Nanobody variants against a stress-response A/B barrel domain-containing protein

The site on this Flavobacteriales stress-response A/B barrel domain-containing protein is a helical surface where prolines and leucines lie among glutamates and other polar residues. A binder has to cover the nonpolar parts while accommodating charged groups that are costly to strip of water. All structures and binding outcomes here are predicted, and none is measured.

Target sequence: MLAHHVFFWLKDDVTKEEMNTFHQALKDLKPIAESTFFHVGTPANIERDVIDASYSFSLFLAFETMEQFEAYQKHPQHLEFLNGPNKLAKRVLIYDAD

Starting nanobody: QVQLVESGGGMVQPGGSLRLSCAASGFLIRIYGMSWVRRAPGKGPEWVSTIRVFNGKTSYADSVKGRFTISRDNAKNTLYLQMNSLKPEDTALYYCARSFYYDGELIFLHWGQGTQVTVSS

Numbering runs sequentially along each chain and follows no antibody scheme. Every replacement is made in the nanobody, and each step is compared with the working design, the best variant up to that point.

Step 1. Arg30Asp reverses the charge of a CDR1 residue that forms a salt bridge with target Glu18. Predicted binding is weaker, and Arg30 stays. The variant cannot be placed reliably on the target, but repulsion between aspartate and Glu18 is a plausible cause.

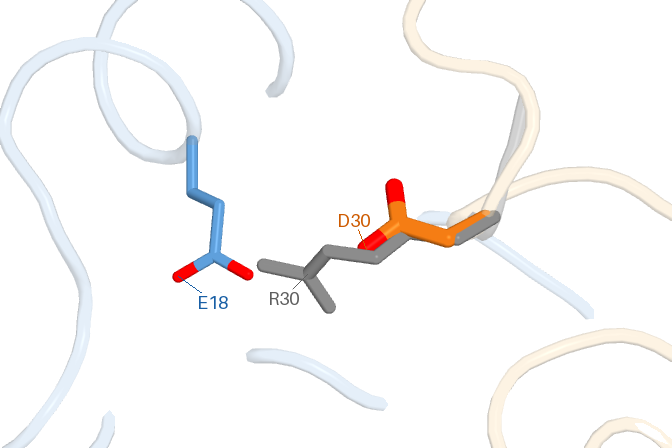
Arg30Asp beside target Glu18, with the old side chain gray, the new one orange and the target residue blue. Dashes in these pictures mark polar contacts in a single prediction; the description keeps to bonds found in a majority of the models.

Step 2. Tyr32Phe removes the hydroxyl from a CDR1 ring that rests on target Glu80 and Pro85. The replacement is predicted to be harmless, with no gain, so Tyr32 remains. Phenylalanine keeps both partners, suggesting that the ring does the work. Nearby, binder Phe100 loses touch with target Asn83 at no evident cost.

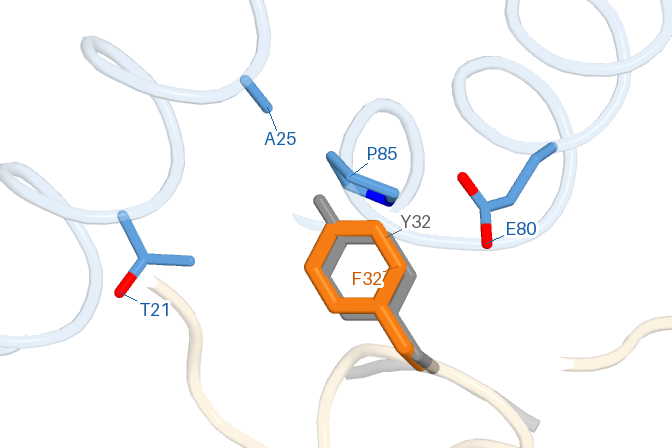
Tyr32Phe with target Thr21, Ala25, Glu80 and Pro85.

Step 3. Leu28Gly + Arg98Lys alters a CDR1 leucine lying against target Glu17, Glu18 and Thr21, and a CDR3 arginine paired with target Glu80. The variant scores far below the working design and is dropped. No dependable pose emerges. Glycine gives up packing surface and lysine may reproduce the salt bridge poorly, but their effects cannot be separated.

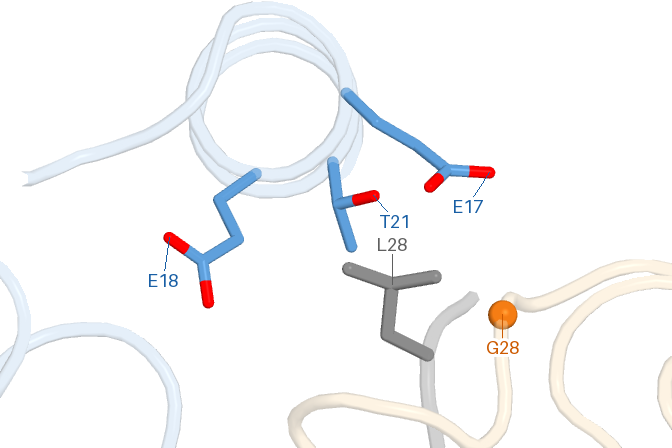
Leu28Gly with target Glu17, Glu18 and Thr21.

Step 4. Phe27Thr + Tyr32Asn replaces two CDR1 aromatics: Phe27 has no consistent target contact, while Tyr32 covers target Glu80 and Pro85. The pair is expected to hurt binding badly and is set aside. Its bound arrangement is uncertain. Lost ring packing at position 32, lost loop support at position 27, or both could be responsible.

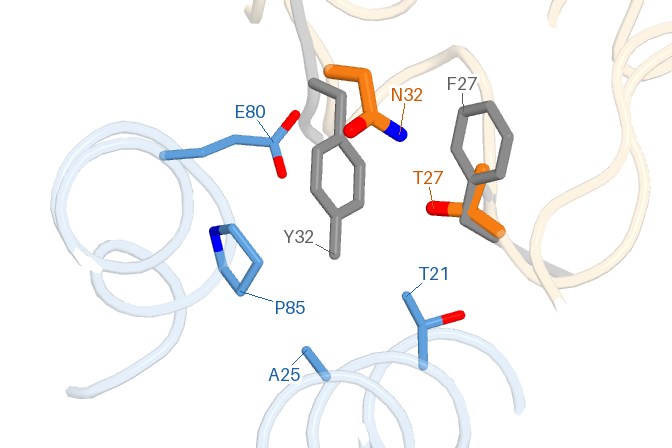
Phe27Thr + Tyr32Asn laid onto the earlier design's pose, with target Thr21, Ala25, Glu80 and Pro85.

Step 5. Ile31Val shortens a CDR1 side chain that touches target Glu18, Thr21 and Pro85. Predicted binding is stronger, and Val31 enters the working design. Valine keeps Thr21 and Pro85, leaves Glu18 and picks up target Leu88. The smaller branched group probably sits better on the nonpolar patch, away from the glutamate.

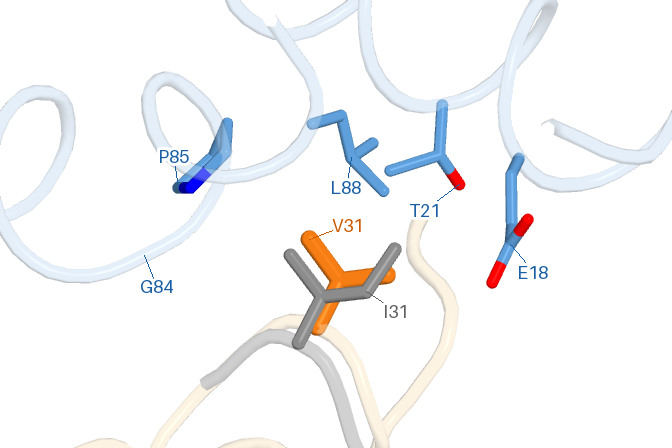
Ile31Val with target Glu18, Thr21, Gly84, Pro85 and Leu88.

Step 6. Arg30Thr + Asn55Asp changes the arginine that lies against target Glu18 in a salt bridge, along with a CDR2 asparagine that has no regular target partner. The pair scores above the working design, and both are carried forward. Neither new residue holds a lasting contact, so the contacts do not explain the gain, and neither can be credited alone. The salt bridge appears dispensable in this setting, which suggests that step 1 suffers more from placing an acid at position 30.

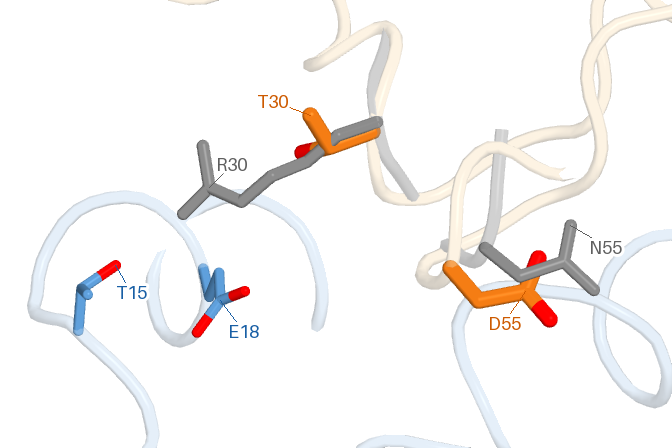
Arg30Thr + Asn55Asp with target Thr15 and Glu18.

Step 7. Val53Pro changes a CDR2 residue that only grazes target Asn83 and Gly84. It is predicted to improve binding and joins the working design. Proline merely brushes Asn83, so added packing is an unlikely explanation. Its constrained backbone may help hold the loop, including neighboring Phe54, in a suitable shape.

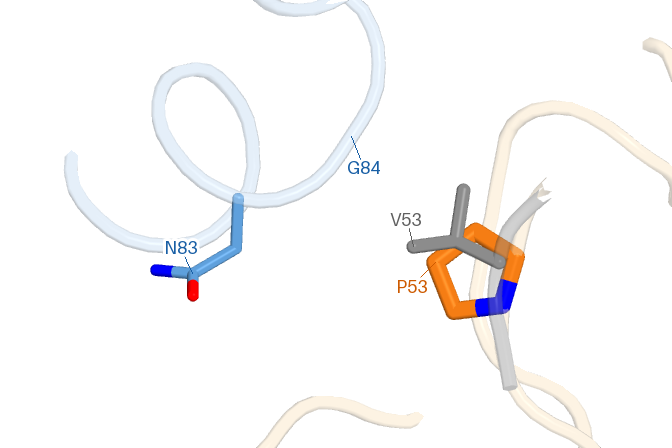
Val53Pro with target Asn83 and Gly84.

Step 8. Leu28Gln puts an amide in place of the leucine that now rests on target Glu17 and Glu18. Predicted binding is about the same, and Leu28 is retained. Glutamine touches Glu17, and the residue forms a backbone hydrogen bond with target Thr21. That polar interaction may offset the lost Glu18 packing.

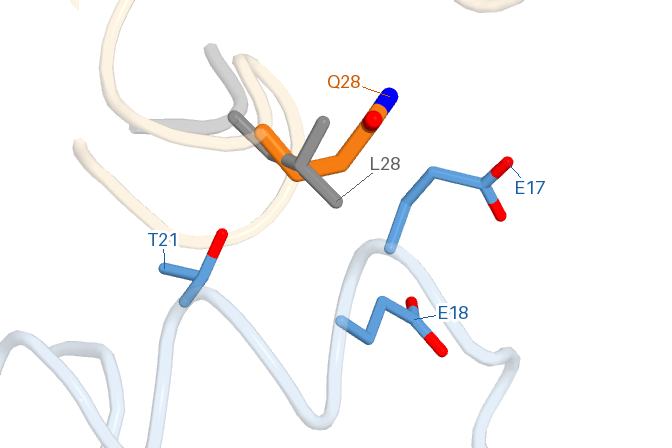
Leu28Gln with target Glu17, Glu18 and Thr21.

Step 9. Phe100Tyr adds a hydroxyl to the CDR3 ring that spans target Pro76, Leu79, Glu80 and Asn83. The replacement is predicted to be harmful and is not kept. Tyrosine hydrogen-bonds to the Pro76 backbone and retains the packing except at Asn83. The new bond may not repay the cost of dehydrating the hydroxyl or shifting the ring.

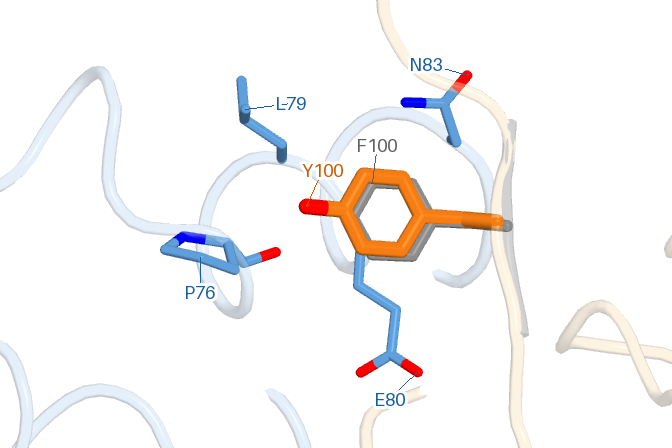
Phe100Tyr with target Pro76, Leu79, Glu80 and Asn83.

Step 10. Val31His places an imidazole where valine meets target Thr21, Pro85 and Leu88. Predicted binding is much weaker, so Val31 stays. Histidine hydrogen-bonds to target Glu18 and lies against Glu18 and Leu88, but loses Thr21 and Pro85. Together with step 5, this suggests a tight spot suited to a small nonpolar group.

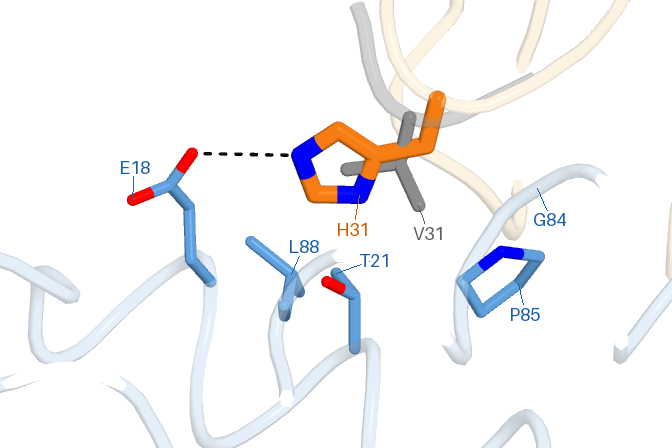
Val31His with target Glu18, Thr21, Gly84, Pro85 and Leu88.

Step 11. Phe54Ile + Phe100Met replaces a CDR2 ring on target Gly84, Lys87 and Leu88, and the CDR3 ring on target Pro76, Leu79, Glu80 and Asn83. This variant scores far below the working design, which keeps both phenylalanines. Ile54 loses Gly84, although binder Pro53 now reaches it, and Met100 loses Asn83. Flat rings may cover this helical surface better, but the share of each replacement is unknown.

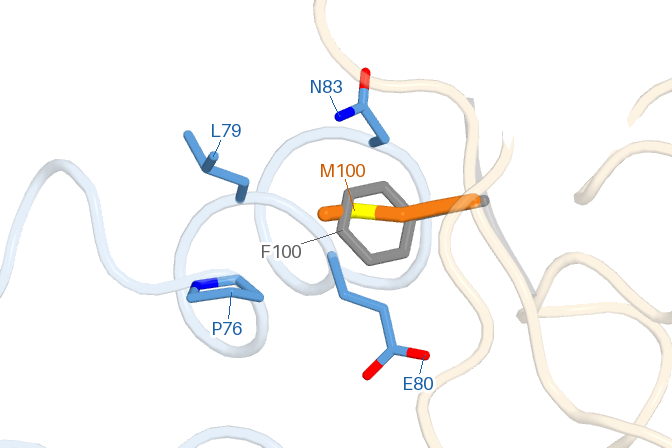
Phe100Met with target Pro76, Leu79, Glu80 and Asn83.

Step 12. Tyr101Asn shrinks a CDR3 residue in marginal contact with target Asn83. The predicted effect is neutral, and Tyr101 remains. Asparagine makes the same glancing contact, so this ring probably contributes little to the interface.

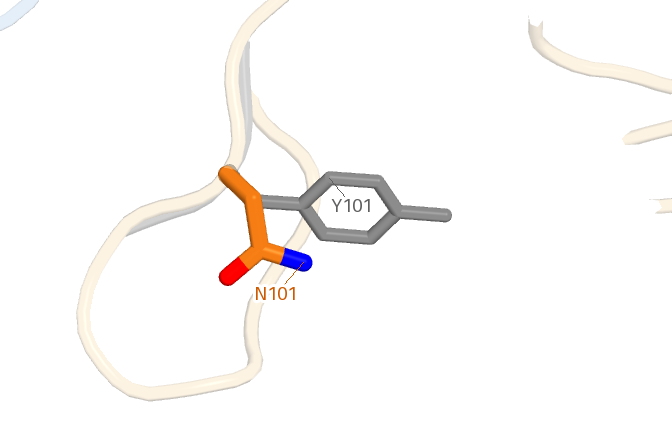
Tyr101Asn, with no target residue near enough to be drawn.

Step 13. Phe27Ile changes a CDR1 ring that now just skims target Thr21. It is predicted to impair binding and is left out. Isoleucine has no persistent target contact, and binder Phe100 loses target Asn83. That same loss is tolerated in step 2, so the contacts explain little. Phe27 may instead support the shape of the loops, which would also fit step 4.

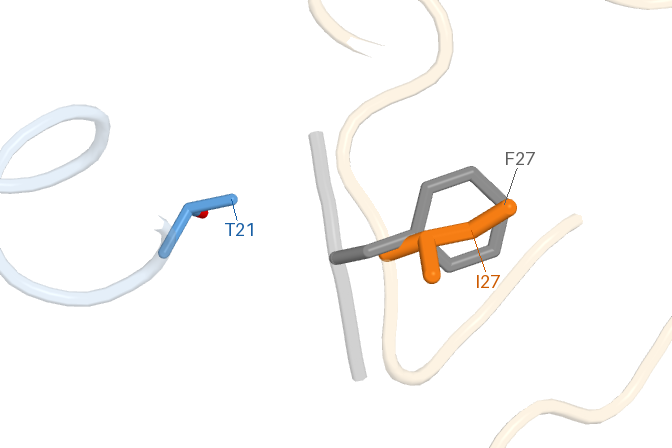
Phe27Ile with target Thr21.

Step 14. Phe100Gly removes the side chain lying across target Pro76, Leu79, Glu80 and Asn83. Predicted binding is far weaker, and the working design is unchanged. Glycine holds no stable contact, while binder Tyr102 gains packing against target Lys74 and Pro76. This apparently cannot make up for the missing ring, and a more flexible CDR3 may add to the cost.

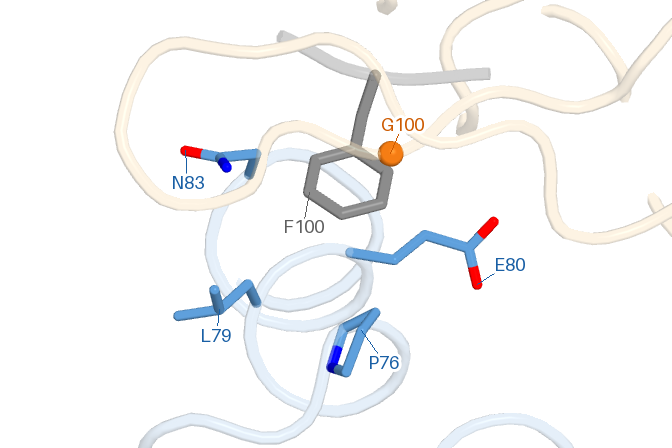
Phe100Gly with target Pro76, Leu79, Glu80 and Asn83.

Step 15. Phe100Glu puts a carboxylate on the same patch of target Pro76, Leu79, Glu80 and Asn83. It is expected to hurt, and Phe100 stays. Glutamate loses Pro76, keeps the other partners and hydrogen-bonds to Asn83. Binder Ile107 now touches Pro76, and binder Tyr102 hydrogen-bonds to the backbone of target Lys74. These contacts may explain why the penalty is smaller than with glycine, while lost ring surface and a negative charge near Glu80 probably leave it short of phenylalanine.

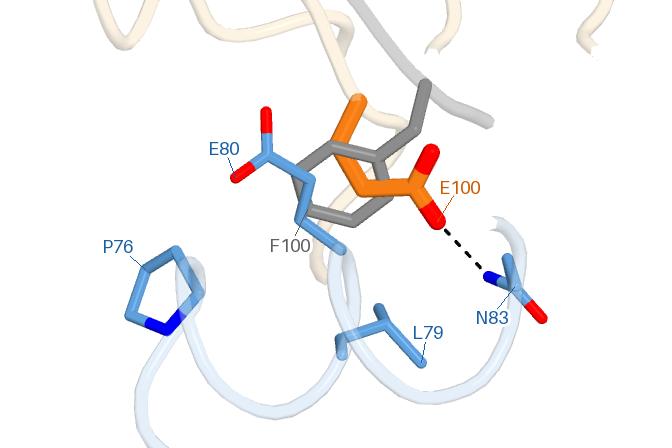
Phe100Glu with target Pro76, Leu79, Glu80 and Asn83.

Step 16. Tyr32Phe again removes the hydroxyl from the ring on target Glu80 and Pro85, now with altered CDR1 and CDR2 loops. It scores about level with the working design and is not adopted. Both contacts persist, supporting the inference that the hydroxyl is optional.

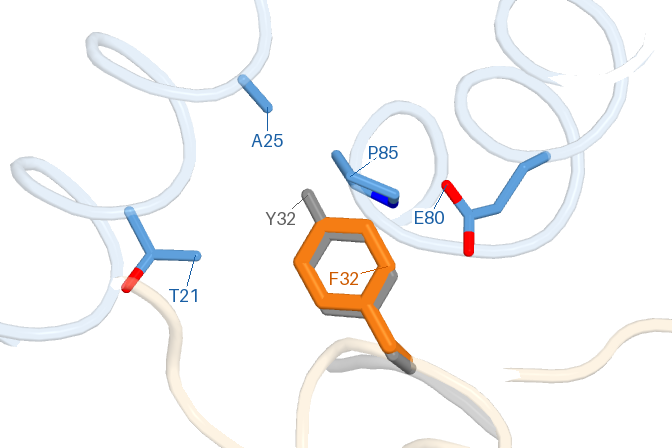
Tyr32Phe in the later design, with target Thr21, Ala25, Glu80 and Pro85.

The best design in the series is that of step 7, carrying Arg30Thr + Ile31Val + Val53Pro + Asn55Asp. Its predicted binding is much stronger than that of the starting nanobody, and its interface is modelled with confidence.

Final nanobody: QVQLVESGGGMVQPGGSLRLSCAASGFLITVYGMSWVRRAPGKGPEWVSTIRPFDGKTSYADSVKGRFTISRDNAKNTLYLQMNSLKPEDTALYYCARSFYYDGELIFLHWGQGTQVTVSS

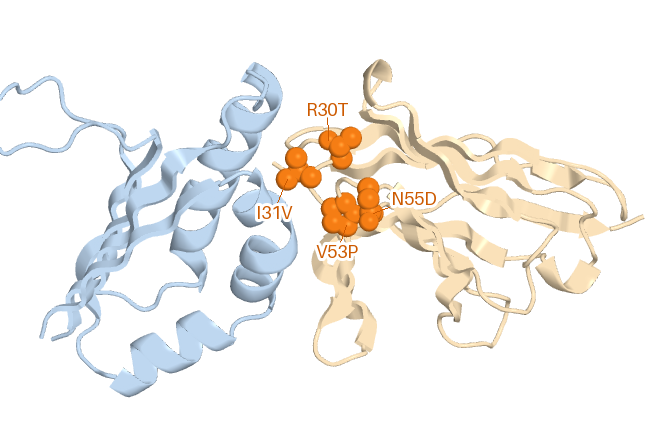
The final complex, with the target pale blue, the nanobody pale orange and the side chains that differ from the start as orange spheres.

Against this target, the predictions favor close nonpolar packing on the helices. Binder position 100 does best with phenylalanine across target Pro76, Leu79, Glu80 and Asn83, and position 31 with a compact valine against target Thr21, Pro85 and Leu88. Position 32 accepts either tyrosine or phenylalanine over target Glu80 and Pro85. Binder Phe54 on target Gly84, Lys87 and Leu88, and binder Arg98 paired with Glu80, seem worth keeping, although each is replaced only in combination. Binder Tyr102 and Leu109 complete the packing and remain untested.

At the edges, the predictions favor binder Phe27, Pro53 and the Thr30 and Asp55 pair, and they tolerate glutamine at 28 and asparagine at 101. They disfavor an acid at 30 or 100, both near target glutamates, as well as histidine at 31 and removal of the ring at 100. At positions 31 and 100, every replacement that gains a hydrogen bond while giving up packing is predicted to weaken binding.